The target is a DUF4304 domain-containing protein from an unclassified Methylophilus.

Target sequence: MREYSTIRDAIKSLGATVAEEHLQPEFFGGSAYCVFNANQGSQFRLVWDGKEGYGFLQSATSPEQWQDIGPHLSGVANPQAPKFVELLSIAKALINGTTTV

Starting nanobody, numbered sequentially along the chain: QVQLVESGGGLVQAGGSLTLSCVASGRTSSIKVMGWFRQAPGKEREFVAAIDWRDGSTNYADSVKGRFTISRDDAKNTVYLQMNSLKPEETAVYYCAADRRFVLLSPDSSDDYWGQGTQVTVSS

This is the structural model for those sequences.
């Protein structure tokens, strides 16, 4: 859960607003996910698998469809780690729509 | 491509018992966890119980510990929820769920597999 909170807070610091957050402390090792608002009303989410200890992003391809995007980030609380930097770059692109419309 | 079909719901008196079943079919080899959630009218879906499909370890919501038991039959790709000492507050639609991860996402997600639900009604 500490790793999840670290990643979540880093994404919030990029300017993302949280649409919903669901903590599952009773579910195998303490899993969670957090949905963020992105550009033009789209959404992405951070997903944390608490039993296997990794997090990753998903982007909404439609209201009921999500697709994995970017790296899996495991055992890392260091925001300078290459996979952490990559994950945050993807999140920033989603928030800003940086492929420019 | 996984289909989940629940059965065993119905009407039962408070203090009674029910067994729910959920049969998984299709491309089930990637499933790591199966479990049960429930949703009462006007409430958010809540976790009930889950089983790790690889090692058989189980996990329960605090509100059902000691009364509910989740189990599996690998040969039938079936998970069971034995519910004992049922309370009227446990009236809800019970959903079976499966995931390739140890995190269960909302029913409006195509990332998880969800059944259609089975109604459990516990009369006082």
């Amino acid at each position: 859960m500490r790793e999840y909170s670290t990643i979540r807070d880093a994404i919030k610091s990029l300017g993302a607003t949280v649409a919903e957050e669901h903590l599952q402390p009773e579910f195998f090792g303490g899993s969670a996910y957090c949905v963020f608002n992105a550009n033009q009303g789209s959404q992405f989410r951070l997903v944390w698998d608490g039993k296997e200890g990794y997090g990753f992003l998903q982007s909404a391809t439609s209201p009921e469809q999500w697709q994995d995007i970017g790296p899996h980030l495991s055992g890392v609380a260091n925001p300078q780690a290459p996979k952490f930097v990559e994950l945050l770059s993807i999140a920033k692109a989603l928030i800003n729509g940086t492929t420019t419309v | 491509q996984v289909q989940l079909v629940e059965s065993g719901g119905g009407l039962v008196q408070a203090g009674g018992s029910l067994t729910l079943s959920c049969v998984a079919s299709g491309r089930t080899s990637s499933i790591k966890v199966m479990g049960w959630f429930r949703q009462a009218p006007g409430k958010e879906r809540e976790f009930v119980a889950a089983i790790d499909w690889r090692d058989g370890s189980t996990n329960y919501a605090d509100s059902v510990k000691g009364r509910f038991t989740i189990s599996r039959d690998d040969a039938k790709n079936t998970v069971y929820l034995q519910m004992n000492s049922l309370k009227p507050e446990e009236t809800a639609v019970y959903y079976c769920a499966a995931d390739r991860r140890f995190v269960l996402l909302s029913p409006d997600s195509s990332d998880d597999y969800w059944g259609q639900g089975t109604q459990v009604t516990v009369s006082s």

All structures and outcomes here are unverified computational predictions, not measurements.

## Step 1: position 33

The binder's V33, in CDR1, rests against the target's F27 and F28. What is the predicted effect on binding of V to W at position 33?

Result: Positive, and W33 enters the current lead. The larger ring probably covers the same phenylalanines more fully. The binder's A50 and N59 lose touch with F27, while its CDR3 gains backbone hydrogen bonds to the target's Y33 and R45.

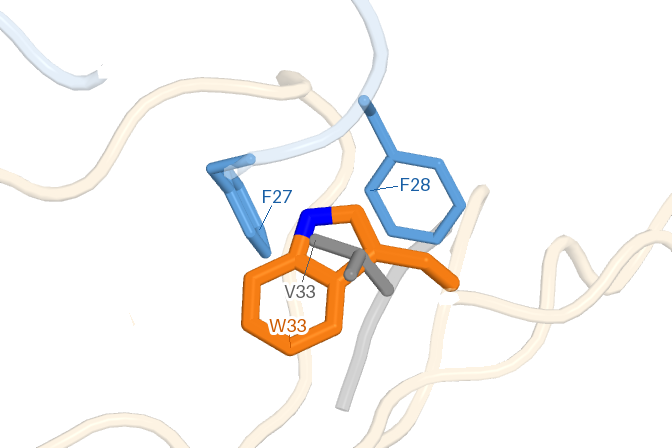
V to W at position 33 beside F27 and F28, with the old side chain gray, the new one orange and target residues blue. These views use one predicted model apiece and draw its polar contacts as dashes; the text follows the consensus of the predictions, so the two can differ.

## Step 2: position 104

In CDR3, L104 touches the target's Q24 and F27, and its backbone hydrogen-bonds to Q24. Can L to H at position 104 be regarded as beneficial?

Result: No, it is predicted to be inconsequential, and the current lead stands. Histidine keeps these contacts, which may explain the tolerance, although the backbone bonds just gained disappear.

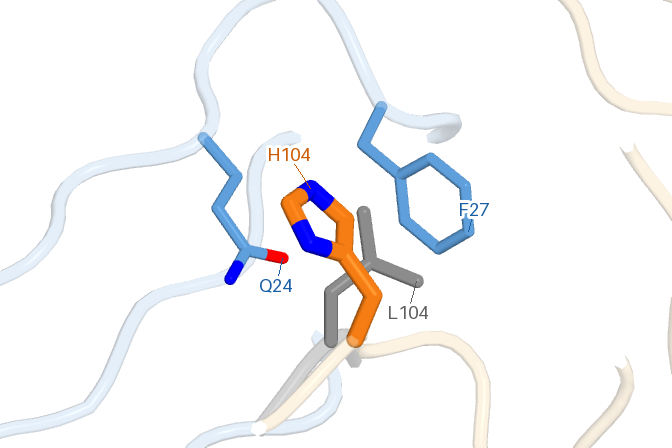
L to H at position 104, with the target's Q24 and F27.

## Step 3: four CDR3 positions

Consider L to F at position 104, L to I at 105, P to A at 107 and D to K at 108. L104 meets the target's Q24 and F27, and L105 its Y33, R45 and V47. P107 bonds to R45 and touches E64 and W66, while D108 grazes the surface. Is this variant a stronger or weaker candidate?

Result: Weaker, the prediction suggests. F104 reaches the target's H22 and S31 but loses the Q24 bond, I105 misses V47, and A107 has no lasting contact. Any of these could contribute.

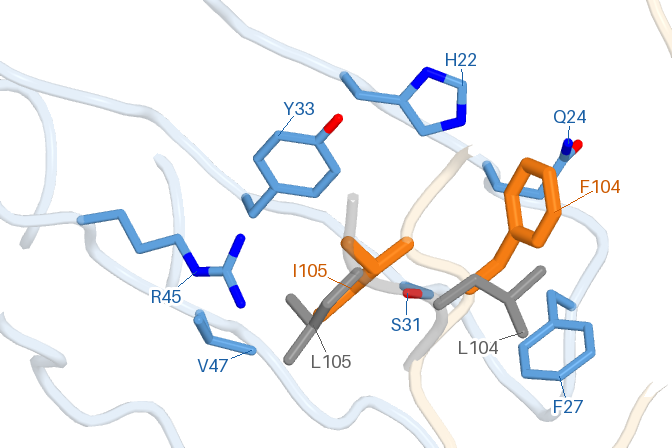
L to F at position 104 and L to I at 105, near the target's Q24, F27, Y33, R45 and V47.

## Step 4: CDR2 and CDR3

Take N to V at position 59, F to Y at 102, L to H at 104 and D to R at 108. N59 bonds to the target's E26 backbone and touches F28. F102 lies among F28, D49, K51 and E52, with backbone bonds to S31 and D49. L104 still meets Q24 and F27, and D108 skims R45 and E64. What is the expected effect on binding?

Result: Positive, and all four join the current lead. V59 trades its hydrogen bond for nonpolar contact with both F27 and F28. Y102 and H104 preserve their predecessors' contacts, and R108 only brushes the target. No single mutation can be credited.

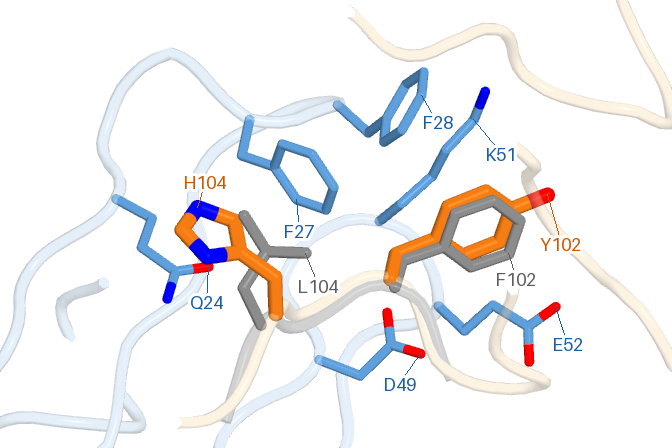
F to Y at position 102 and L to H at 104, with the target's Q24, F27, F28, D49, K51 and E52.

## Step 5: position 52

D52, in CDR2, touches the target's F28 and forms a salt bridge with K51. Does D to W at position 52 benefit engagement?

Result: No, it is predicted to be severely detrimental. The model finds no reliable binding arrangement. Tryptophan cannot pair with lysine's charge as aspartate does, and may be too bulky here.

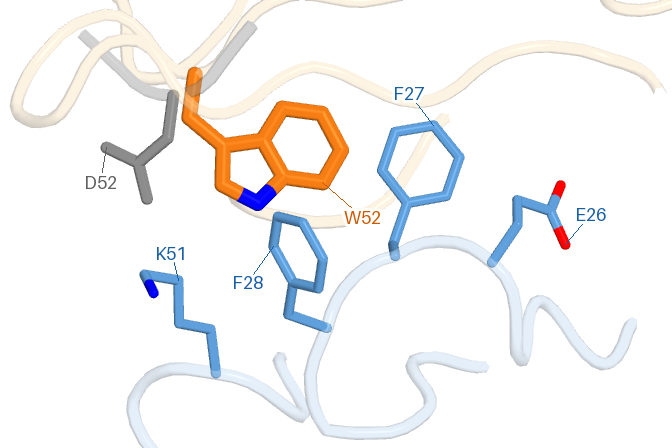
D to W at position 52, near the target's F27, F28 and K51.

## Step 6: position 99

The binder's D99 makes no persistent contact with the target. Would D to S at position 99 give a stronger or weaker candidate?

Result: Stronger, by prediction, and the current lead takes S99. Serine makes no lasting contact either, so contacts do not explain the gain.

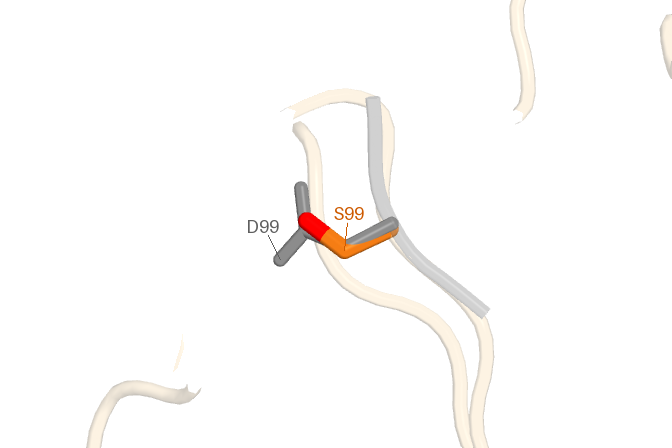
D to S at position 99, with no target residue close enough to draw.

## Step 7: CDR2 and CDR3

Consider S to M at position 57, Y to R at 102, S to L at 109 and D to N at 111. Both serines merely graze the target, Y102 sits among its F28, D49, K51 and E52, and D111 lies near the like-charged D68. What is the modelled effect on binding?

Result: Strongly negative. M57 and L109 add contacts, and R102 forms salt bridges with D49 and E52. However, R102 also approaches the positive K51, and the binder's K32 loses its bridge to E52. Losing the ring may matter, but this step cannot isolate that.

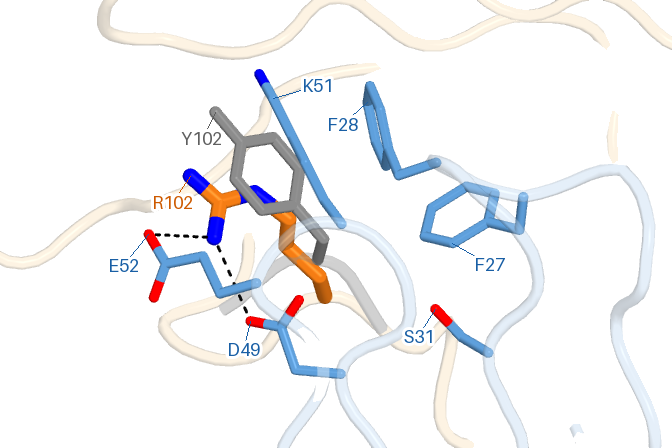
Y to R at position 102, with the target's F28, D49, K51 and E52.

## Step 8: position 102

Besides its side-chain contacts, Y102 makes backbone bonds to the target's S31 and D49. Is Y to D at position 102 beneficial on its own?

Result: No, the prediction is sharply detrimental. Aspartate faces the negative D49 and E52, and loses F28 and both bonds. Charge repulsion and the missing ring are likely causes.

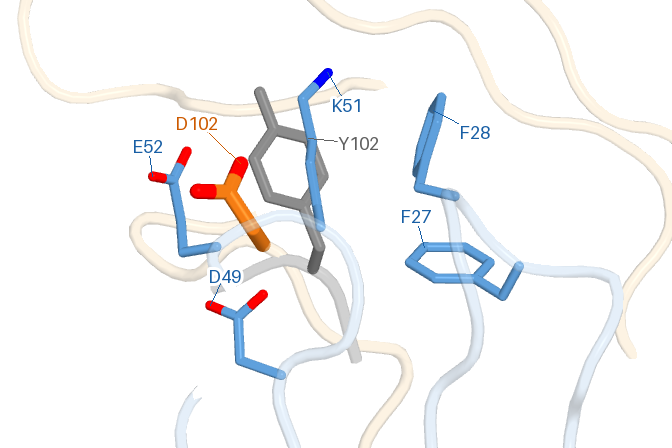
Y to D at position 102, with the target's F28, D49, K51 and E52.

## Step 9: position 105

L105 nestles against the target's Y33, R45 and V47. Does L to V at position 105 make a stronger or weaker candidate?

Result: Stronger, the model suggests, and V105 joins the current lead. Valine keeps all three neighbours, and the binder's R101 gains contact with the target's Y54. A shorter side chain may let CDR3 settle closer.

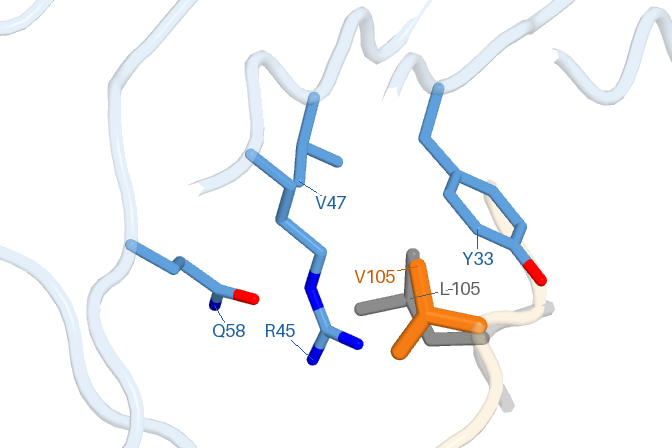
L to V at position 105, against the target's Y33, R45 and V47.

## Step 10: position 105

V105 now occupies that site by the target's Y33, R45 and V47. What is the predicted effect of V to Y at position 105?

Result: Strongly negative. Tyrosine touches the same residues, and new hydrogen bonds appear elsewhere, but the binder's R101 loses its packing with Y54 and its K65 loses a salt bridge to E26. The large ring probably shifts the binder.

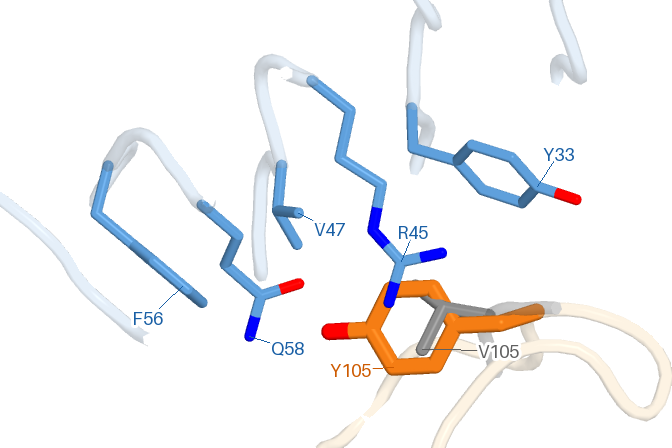
V to Y at position 105, against the target's Y33, R45 and V47.

## Step 11: position 107

P107 touches the target's E64 and W66 and has a backbone bond to R45. Can P to S at position 107 be considered beneficial?

Result: No, it is expected to be detrimental. Serine retains only W66, and the binder's S106 also loses its bond to R45. Proline's rigidity probably positions this backbone, which fits the lost contacts of alanine in step 3.

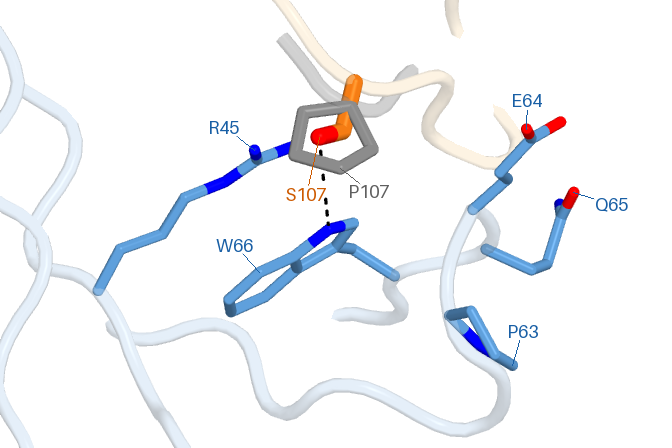
P to S at position 107, near the target's R45, E64 and W66.

## Step 12: position 101

R101 lies against the target's Y54 and F56, hydrogen-bonds to Y54 and forms a salt bridge with D68. Would R to L at position 101 yield a stronger or weaker candidate?

Result: Much weaker, as modelled. Leucine keeps only F56, and backbone bonds to R45 and W66 vanish further along CDR3. The site seems to need reach and positive charge as well as nonpolar contact.

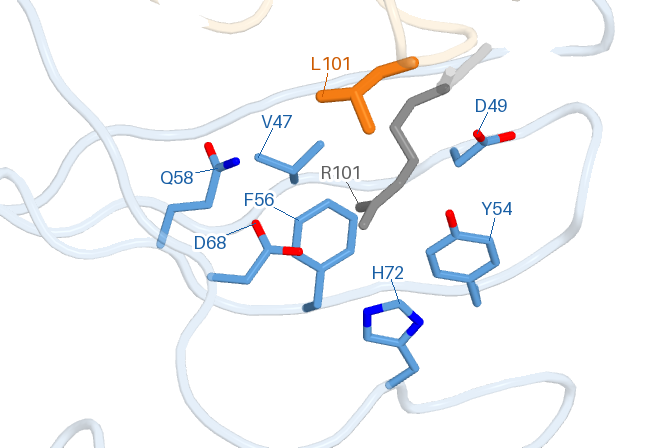
R to L at position 101, with the target's Y54, F56 and D68.

## Step 13: position 51

The binder's I51 makes only glancing contact with the target's F28. What is the computed effect of I to V at position 51?

Result: Neutral, so the current lead keeps I51. Valine is just as peripheral, so trimming one carbon presumably changes little.

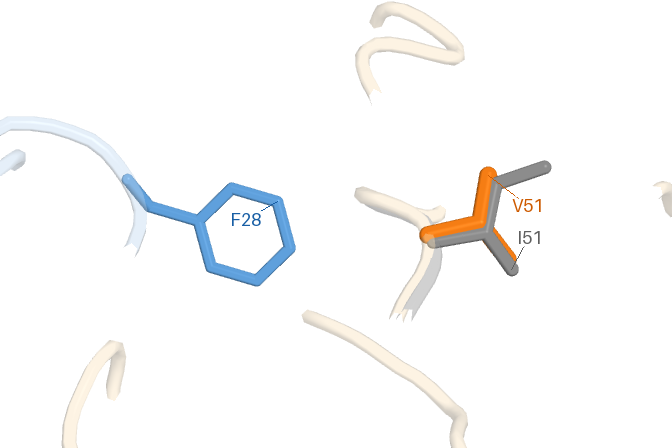
I to V at position 51, near the target's F28.

## Step 14: four CDR3 positions

Take Y to F at position 102, V to I at 103, V to D at 105 and S to Q at 110. Y102 bonds to the target's S31 and D49, V103 touches S31 and V47, V105 meets Y33, R45 and V47, and S110 pairs with W66 backbone to backbone. Is this combination beneficial?

Result: No, it is predicted to be highly detrimental. F102 loses both bonds, I103 loses S31, D105 keeps only Y33, and Q110 disengages. Since phenylalanine made those bonds in earlier designs, a charge in the partly nonpolar site at 105 is a likelier suspect, though untested alone.

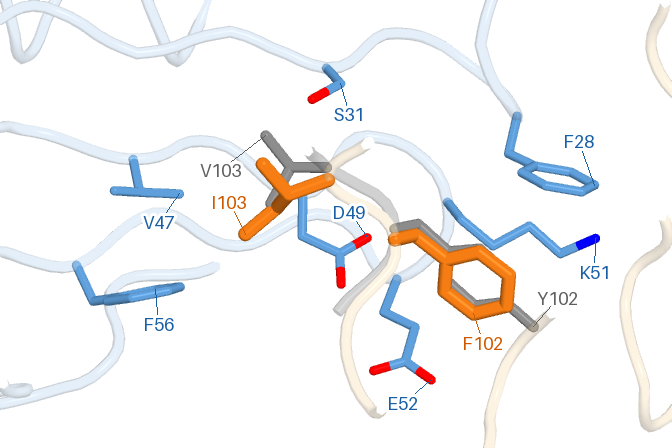
Y to F at position 102 and V to I at 103, near the target's F28, S31, V47 and D49.

## Step 15: charged positions

Consider K to T at position 32, D to M at 52, D to S at 55 and R to K at 101. K32 forms a salt bridge with the target's E52, both aspartates with K51, and R101 with D68. Is the variant a stronger or weaker candidate?

Result: Weaker, according to the model. M52 still touches F28 and K51, but the bridges to K51 and E52 are gone, including that from the binder's R54. K101 keeps D68 but loses the hydrogen bond to Y54. The missing charge pairs plausibly contribute.

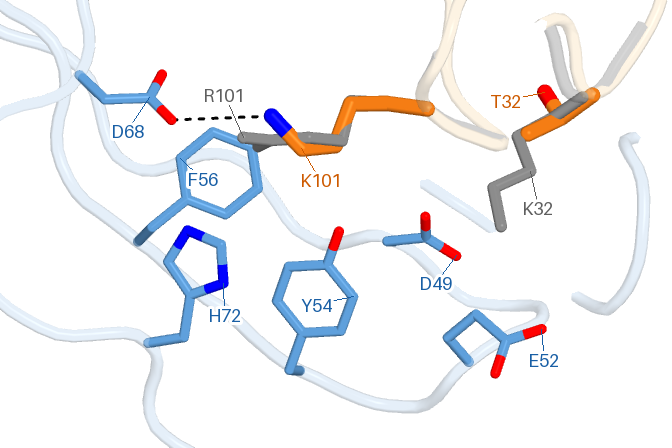
R to K at position 101 and K to T at 32, with the target's E52, Y54, F56 and D68.

## Step 16: position 109

S109 lightly brushes the target's R45, Q58 and W66. What is the expected effect on binding of S to E at position 109?

Result: Strongly negative. Glutamate gains a salt bridge with R45, but the binder's K65 loses its bridge to E26 and its R101 the hydrogen bond to Y54. Accommodating the longer side chain may displace the binder.

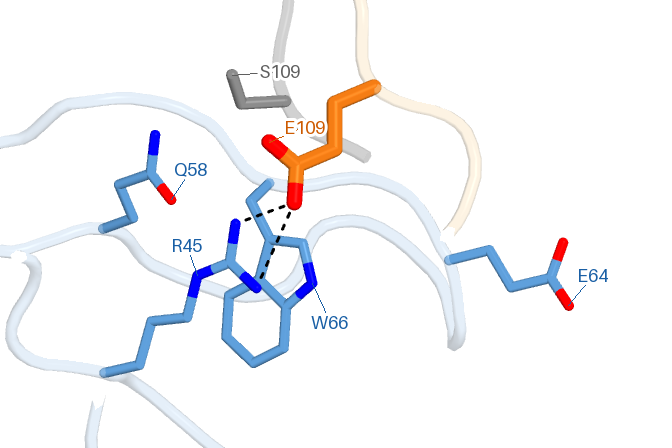
S to E at position 109, near the target's R45, Q58 and W66.

## What the target wants

The best design is the lead from step 9, predicted to bind far better than the start. It carries W33, V59, S99, Y102, H104, V105 and R108.

Final sequence: QVQLVESGGGLVQAGGSLTLSCVASGRTSSIKWMGWFRQAPGKEREFVAAIDWRDGSTVYADSVKGRFTISRDDAKNTVYLQMNSLKPEETAVYYCAASRRYVHVSPRSSDDYWGQGTQVTVSS

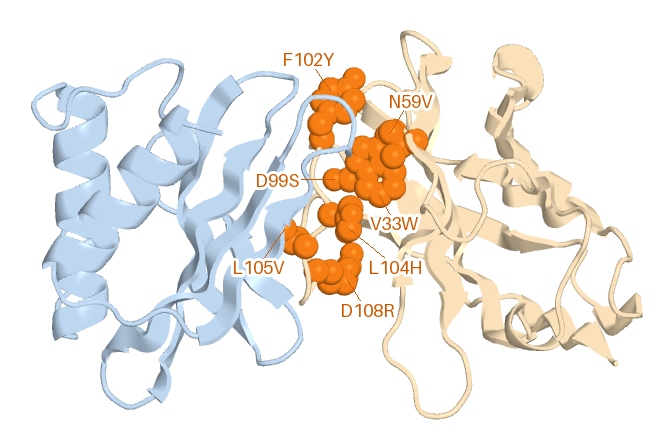
The final complex, with the target pale blue, the binder pale orange and side chains that differ from the start as orange spheres.

The predictions favor nonpolar cover for the target's F27 and F28, supplied by the binder's W33, F47, A50 and V59. Beside that patch, they favor acids at binder positions 52 and 55 facing K51, and bases at 32 and 54 facing E52.

In CDR3, they favor arginine at 101 to reach the target's Y54, F56 and D68, an aromatic ring at 102, a small nonpolar residue at 105 and proline at 107. Position 104 accepts leucine or histidine, and serine is preferred to aspartate at 99. Much of this loop engages through backbone hydrogen bonds, so its shape probably matters throughout.

They disfavor bulky rings at 52 and 105, aspartate at 102, leucine at 101 and glutamate at 109, where a new salt bridge comes with the loss of contacts elsewhere.